The binder covered a largely helical surface on a bacterial class I SAM-dependent methyltransferase, where exposed hydrophobic side chains lay among polar and charged ones. It was a 63-residue minibinder with three helices. All structures and binding outcomes described here came from computation rather than measurement.

Target sequence: MNALPPGTILQLMYFSERLDRLKAGRFVEIGAGAGEITSILLSRGWSGSIYEFDARTAEKLRERFSREIASDRLVLNNSDYVQSETDDFDLVVSSMVMEHLSDGDEALFMQKSLANLERKGGMLIGIVPAGPRYWGVEDDIAGHFRRYTPEWINSITHSNGGSLVHVKGLTFPVSNLLLPLSNYLVAKQEGVKVKLSKMEQTKESGRRNVKFKTTFPSLFSLILNRYTMYPLHILQKALGPASRSLVLYFEAKPGGR

Starting binder: GLEFDSVEDLIDLFLYWIDEDDPEEGFEEFLAYLIENGASEKDIGRAMLIYIAYTDYFYQFRR

Backbone model:
């Protein structure tokens, strides 16, 4: 079962569409996670670098992209992006990272990103959680400092020497419809975690007698993929208002207006 | 077979079973458990919807 969640599929579809408008060049990606954006970039002829703070995530990325690393198409850095040497990139990509930065660190991140793009006149692509009205327990658990608005993105971009050139709300309405159930599940999971230390022994014993050998086909990948989600992708493009979307996509350029 | 008095009971079992580090693997094992113990098609469908909502949150905000 290899399906991605609906909101993630919609974000990746939109990212891919926007990326296809650009000439492939040299990128840096901050916080690659499982590497889905990385994979898209590499498949489109881009080469470049990842900055990933979490060592376990970095290890998984090295395994996933071992061929690209061996051929020098991808360099993985398990270090602080903001403290890195400034270099020349055509693209900076950051997905679900900026919301974890204090206001000061956010400004430094923006400054670094725009500096990395200035010489080539490149672009910053950001994907962030949106809509402060949708603040919930999941934001507290994740350690978010904020959920974004277009006005805040515009402010931090211009204050740090850049220009906001594109913004779009994503995942509307699919993720909006799922949100109440998602919030319920998260809140309930926190209550279960208080009990988990007592339950872990029971879970381990029960699982020893169950062996699932892929006898059940992955129906999720038949139901949740870019082909089945395409109508909802069209819908998010047509309707995704920045004020009602749970995710914002933005593009920013250095200095030149 | 395996019956649930309410959707909340199903959710509790799902949350007990799920692996936050690898929710896909955890859910595959949960589905196997439901099938082997004769859960209804209705409850299996509910479990799938629960997983979709869970992972939509999980992948958007945790990675």
């Amino acid at each position: 079962m290899n399906a991605l969640p609906p909101g993630t599929i919609l974000q990746l579809m939109y990212f891919s569409e926007r990326l296809d408008r650009l000439k492939a060049g040299r990128f840096v990606e901050i916080g690659a996670g499982a590497g889905e954006i990385t994979s898209i970039l590499l498949s489109r002829g881009w080469s470049g670098s990842i900055y990933e703070f979490d060592a376990r995530t970095a290890e998984k990325l090295r395994e996933r992209f071992s061929r690209e690393i061996a051929s020098d198409r991808l360099v993985l850095n398990n270090s602080d992006y903001v403290q890195s040497e400034t270099d020349d990139f055509d693209l900076v990509v950051s997905s679900m990272v900026m919301e974890h930065l204090s206001d000061g660190d956010e400004a430094l991140f923006m400054q670094k990103s725009l500096a990395n793009l200035e010489r080539k006149g490149g672009m910053l692509i950001g994907i962030v959680p949106a809509g402060p009205r949708y603040w919930g327990v999941e934001d507290d658990i994740a350690g978010h400092f904020r959920r974004y608005t277009p006005e805040w993105i515009n402010s931090i971009t211009h204050s740090n020497g850049g220009s906001l050139v594109h913004v779009k709300g994503l995942t509307f309405p699919v993720s909006n419809l799922l949100l109440p159930l998602s919030n319920y599940l998260v809140a309930k999971q926190e209550g279960v975690k208080v009990k988990l230390s007592k339950m872990e022994q029971t879970k381990e014993s029960g699982r020893r007698n169950v062996k699932f050998k892929t006898t059940f086909p992955s129906l999720f990948s038949l139901i949740l993929n870019r082909y089945t989600m395409y109508p909802l992708h069209i819908l998010q493009k047509a309707l995704g208002p920045a004020s009602r979307s749970l995710v914002l996509y933005f593009e920013a350029k250095p200095g030149g207006r | 077979g395996l019956e649930f008095d309410s959707v909340e009971d199903l959710i509790d079992l799902f949350l007990y079973w799920i692996d936050e580090d690898d929710p896909e693997e955890g859910f595959e094992e949960f589905l196997a458990y439901l099938i082997e113990n004769g859960a209804s098609e209705k409850d299996i469908g509910r479990a799938m919807l629960i997983y979709i909502a869970y992972t939509d949150y999980f992948y958007q905000f945790r990675r």

Each variant was compared with the parent sequence, the best design up to that point.

## Variant 1: position 58

Variant F58R behaved as an improved binder in the prediction. Phe58, in the binder's third helix, had made no stable contact. Arginine packed against the target's Glu138 and Val186, formed salt bridges with Glu138 and Glu190, and hydrogen-bonded to Gln189, although it lay near the like-charged Lys193. F58R entered the parent sequence.

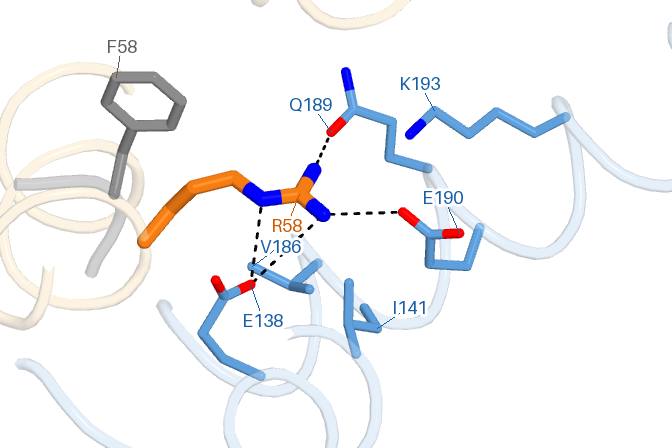
F58R near target Glu138, Gln189 and Glu190, with the old side chain in gray, the new one in orange and target residues in blue. The close-ups each come from a single predicted structure, whose polar contacts are dashed; the description keeps to bonds found in a majority of the models.

## Variant 2: position 58 again

Once R58M was introduced, the predicted interaction persisted essentially unaltered. Methionine kept none of arginine's contacts, so the salt bridges were apparently dispensable, and the earlier gain may have owed something to removing phenylalanine. Arg58 was retained.

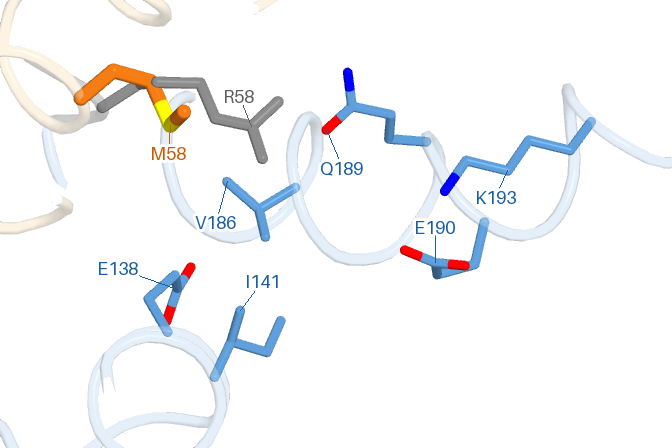
R58M near target Glu138, Val186 and Glu190.

## Variant 3: position 51

Y51M left the binder likely on par with the parent sequence. Both side chains packed from the third helix against the target's Phe220, suggesting that this hydrophobic contact did not require an aromatic ring. Tyr51 was kept.

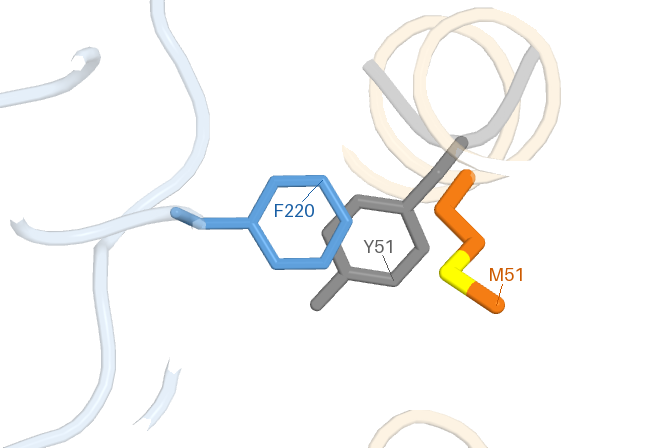
Y51M beside target Phe220.

## Variant 4: positions 49, 52 and 58

By the model's reckoning, L49E/I52V/R58E was a far weaker binder than the parent sequence. The binder shifted on the target. Its shorter Val52 touched the target's Pro6 and Leu178 but lost Phe220 and Leu224. Glu49 brought a charge near the target's Leu181, while Glu58 gave up arginine's contacts with an acidic patch that might repel it. Any of these replacements could have contributed.

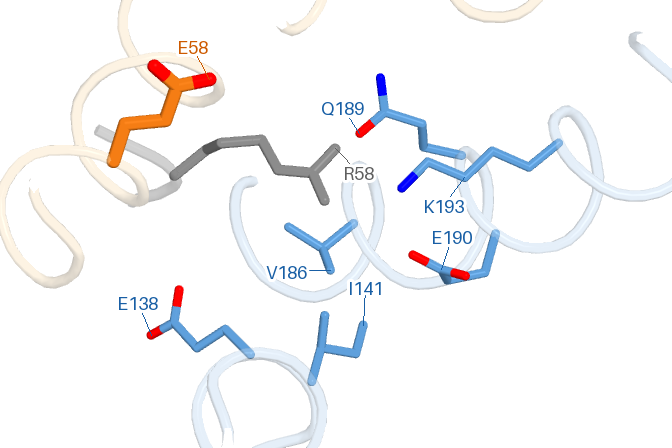
R58E near target Glu138 and Glu190.

## Variant 5: position 19

The D19E variant showed essentially unchanged predicted binding. Neither acidic side chain made a lasting target contact from this binder loop, which probably explained the tolerance.

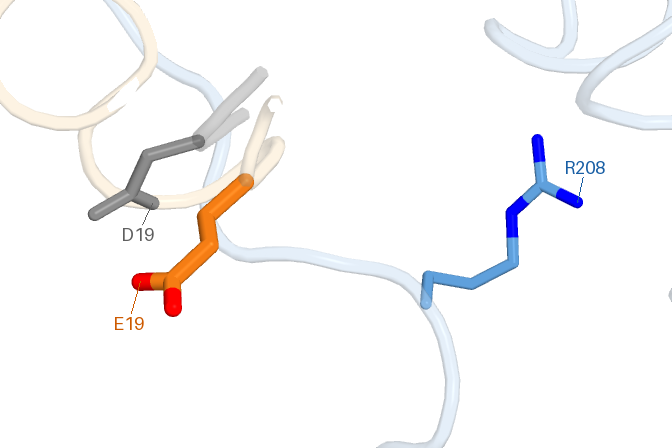
D19E with target Arg208.

## Variant 6: positions 15, 28 and 57

Variant L15W/E28Q/Y57N was predicted to be roughly equivalent to the parent sequence. The binder's Tyr57 had packed broadly and hydrogen-bonded to the target's Asn183 and Glu138 backbone. Asparagine covered only Glu138 and Ser182, bonding to the latter. Meanwhile, the binder's Trp15 engaged target Leu185, Gln189 and Val192, and its Gln28 met Pro217. Gains may have offset losses, and the parent stood.

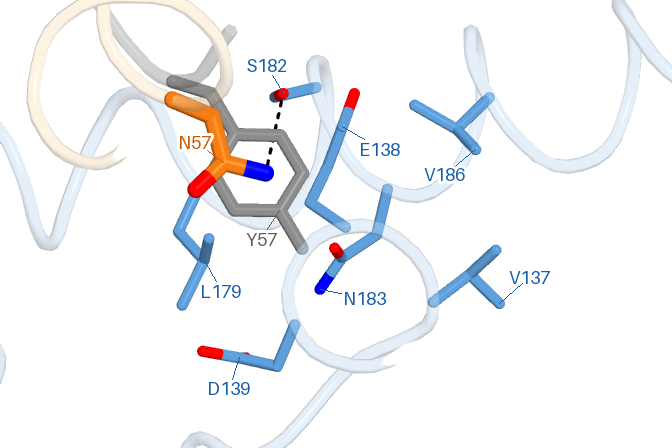
Y57N near target Glu138, Ser182 and Asn183.

## Variant 7: position 52

With I52R, the modelled interaction weakened sharply. Isoleucine in the third helix had fitted among the target's Pro6, Phe220 and Leu224. Arginine still reached the latter pair but lost Pro6, and the binder's Met48 left Phe220. A long, charged side chain probably suited this nonpolar pocket poorly.

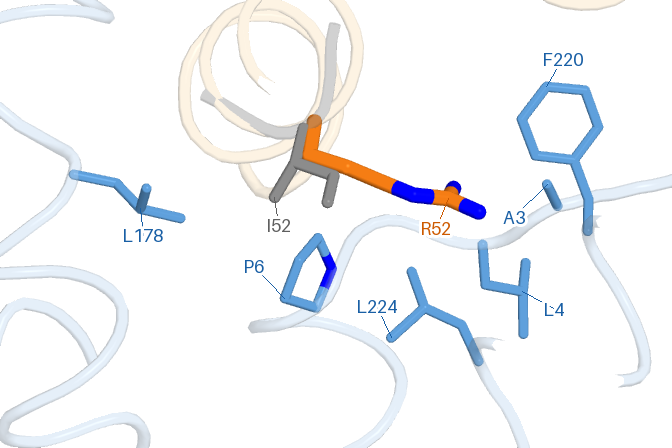
I52R among target Pro6, Phe220 and Leu224.

## Variant 8: position 53

A53W gave what was likely a much poorer binder than the parent sequence. The binder's Ala53 had sat against the target's Leu178 and Leu181, its backbone hydrogen-bonded to Ser182. With tryptophan, no reliable binding arrangement emerged. The helices presumably approached too closely here to admit an indole ring.

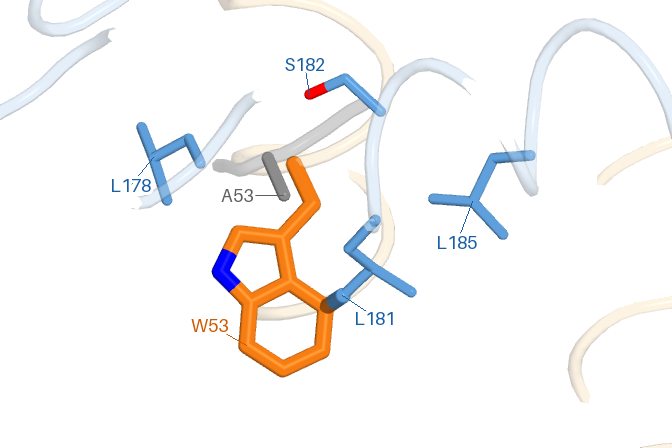
A53W with target Leu178, Leu181 and Ser182.

## Variant 9: positions 12, 27 and 56

The model judged D12Y/F27I/D56F a far weaker binder than the parent sequence. The binder's Asp56 had hydrogen-bonded to the target's Ser175 and Gly7 backbone, and phenylalanine packed more widely but could make neither bond. Binder Tyr12 traded a salt bridge with Lys188 for packing against Val192, while Ile27 maintained contact with Phe220. Lost polar pairings were a plausible cause, though no replacement was tested alone.

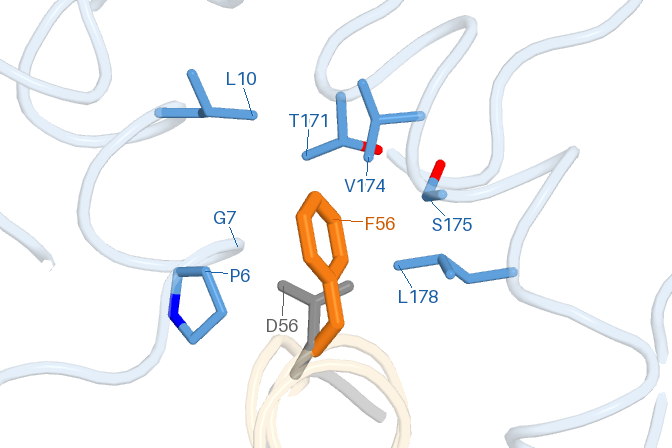
D56F near target Pro6, Gly7 and Ser175.

## Variant 10: positions 50, 55 and 61

The I50F/T55V/F61Y variant showed greatly improved predicted binding. In the third helix, Phe50 spanned the target's Leu181 and Leu185, where isoleucine had reached only Leu185. Val55 packed against the target's Pro5, which threonine had only grazed. In the binder's tail, Tyr61 kept target Met96 and Pro129, relinquished Leu246 and Val247, and gained a hydrogen bond to Arg147. Fuller hydrophobic coverage and the added hydroxyl may both have helped. The replacements entered the parent sequence together.

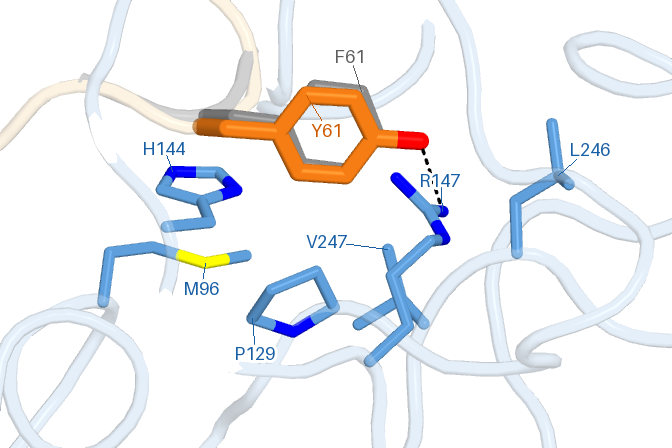
F61Y near target Met96, Pro129 and Arg147.

## Variant 11: positions 22, 27 and 60

Variant D22N/F27V/Q60S behaved in the model much like the parent sequence. Binder position 22 stayed clear of the target, and Val27 still touched target Phe220. In the tail, Gln60 had hydrogen-bonded to the target's Gln11 and Ser175, whereas serine bonded to Thr8 and, through its backbone, Gln11. The replacements were not adopted.

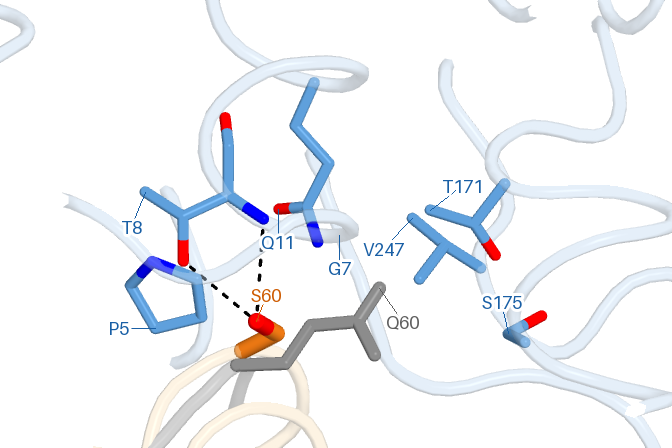
Q60S near target Thr8, Gln11 and Ser175.

## Variant 12: positions 12, 54 and 55

Once D12E/Y54L/V55Y was introduced, the predicted interaction weakened. The binder's Glu12 preserved the salt bridge to target Lys188. Leu54 still packed against the target's Leu185 and Val186 but lacked tyrosine's hydrogen bond to Gln189, and Tyr55 only skimmed Pro5. The binder also moved, so these third-helix replacements may have disturbed its seating.

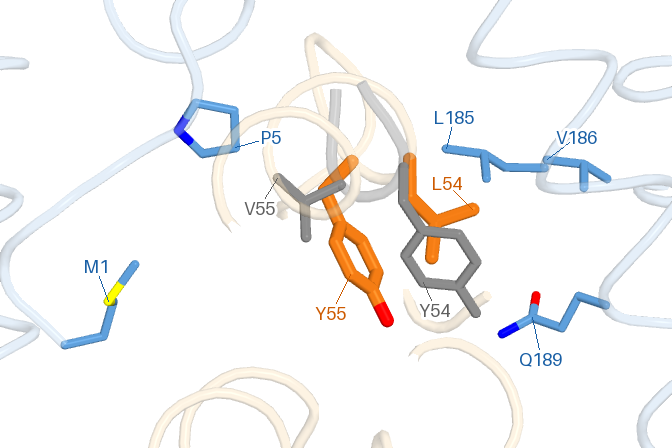
Y54L and V55Y near target Pro5, Leu185 and Gln189.

## Variant 13: positions 13, 29 and 50

L13H/E29D/F50M made a likely poorer binder than the parent sequence. The binder's His13 scarcely reached the target, while Asp29 in the second helix gained salt bridges with target Arg207 and Lys213. Met50 kept the target's Leu185 but lost Leu181, and the binder's Ile11 also left Leu185. Reduced hydrophobic coverage may have outweighed the new charge pairs.

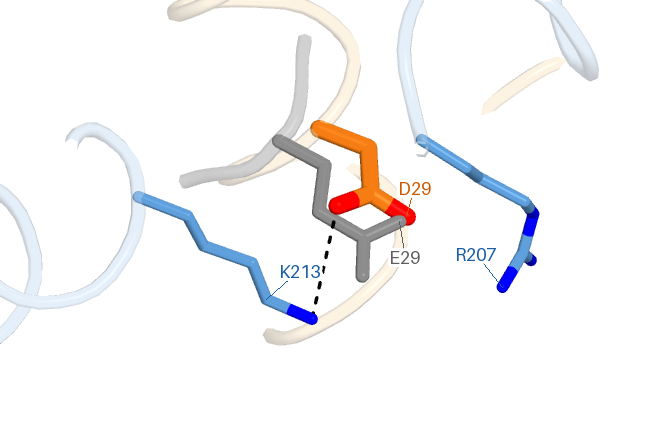
E29D with target Arg207 and Lys213.

## Variant 14: positions 17, 49 and 60

By the model's estimate, W17Y/L49F/Q60Y bound more weakly than the parent sequence. The binder's Tyr17 met target Lys203, and Phe49 added Leu178 to leucine's contact with Leu181. Tyr60 packed more widely than glutamine and still bonded to the target's Ser175, but no longer to Gln11. Elsewhere, the binder's Glu24 lost hydrogen bonds to target Ala3 and Ser218. The cause could not be assigned.

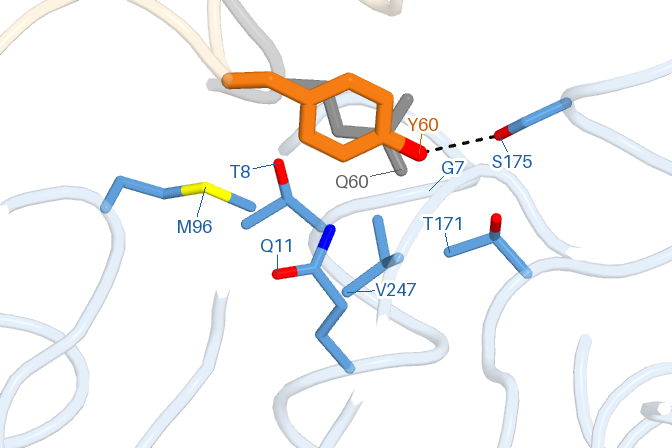
Q60Y near target Gln11, Met96 and Ser175.

## Variant 15: position 49

The L49F variant showed reduced predicted binding. Phenylalanine again touched both Leu178 and Leu181 of the target, so the contacts did not explain the decline. This replacement alone could have accounted for the preceding result.

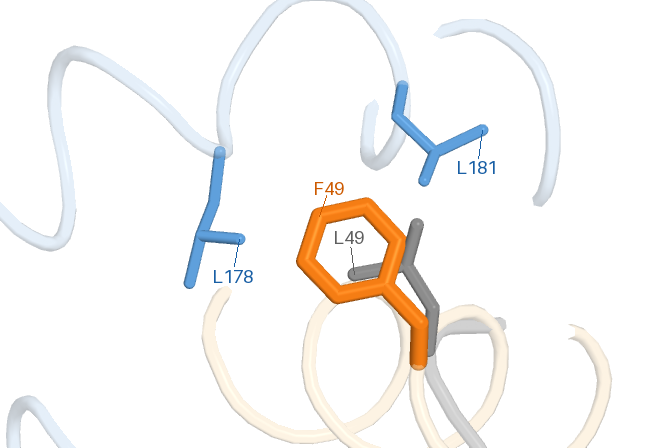
L49F beside target Leu178 and Leu181.

## Variant 16: position 60

Variant Q60S behaved as a compromised binder in the prediction. Serine again bonded to the target's Thr8 and Gln11 but not Ser175, and the binder's Glu24 lost its hydrogen bonds to Ala3 and Ser218. Since Q60S had been tolerated alongside D22N/F27V, its cost apparently depended on the surrounding sequence.

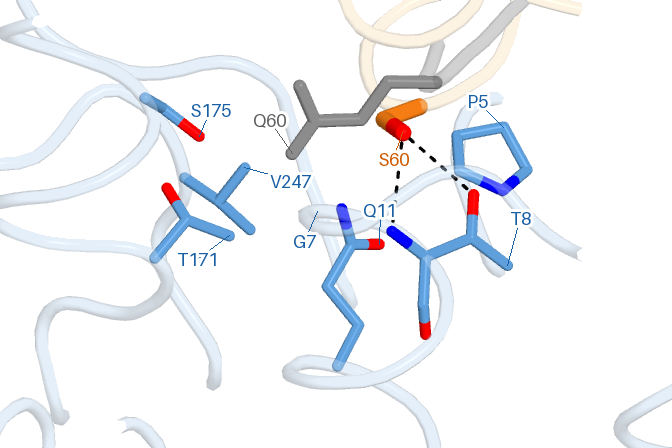
Q60S near target Gly7, Thr8 and Ser175.

## What the predictions favored

The best design carried I50F/T55V/F58R/F61Y. It was predicted to bind far better than the starting sequence, through a confidently modelled interface.

Final binder: GLEFDSVEDLIDLFLYWIDEDDPEEGFEEFLAYLIENGASEKDIGRAMLFYIAYVDYRYQYRR

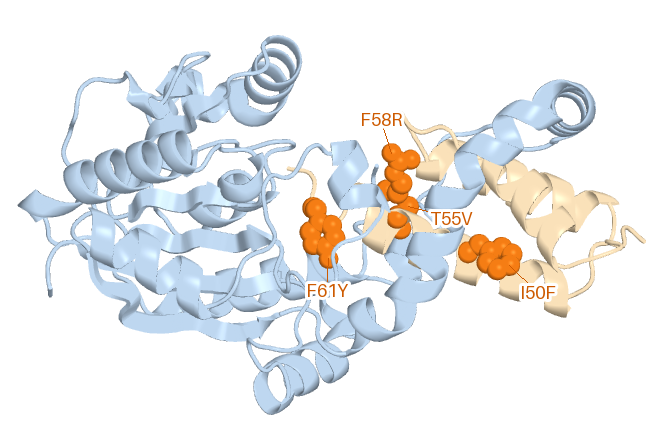
The final complex, with the target in pale blue, the binder in pale orange and the replaced side chains as orange spheres.

The binder's third helix and tail carried most of the interface. The predictions favored a small side chain at binder position 53 and nonpolar ones fitted around it: leucine at 49 and phenylalanine at 50 against target Leu181, isoleucine at 52 between Pro6 and Phe220, and valine at 55 against Pro5. The best design also used the binder's Tyr54, Asp56, Gln60 and Tyr61 for hydrogen bonds, notably to target Gln189, Ser175, Gln11 and Arg147, respectively. Evidence for positions 50, 54, 55, 56 and 61 came only from combined replacements.

Binder position 58 accepted arginine or methionine, and position 51 tyrosine or methionine. The predictions argued most strongly against tryptophan at 53 and arginine at 52, and also against phenylalanine at 49 and serine alone at 60. An acid at 49 or 58, valine at 52 and phenylalanine at 56 remained suspect, each having appeared only in a combination predicted to bind far more weakly.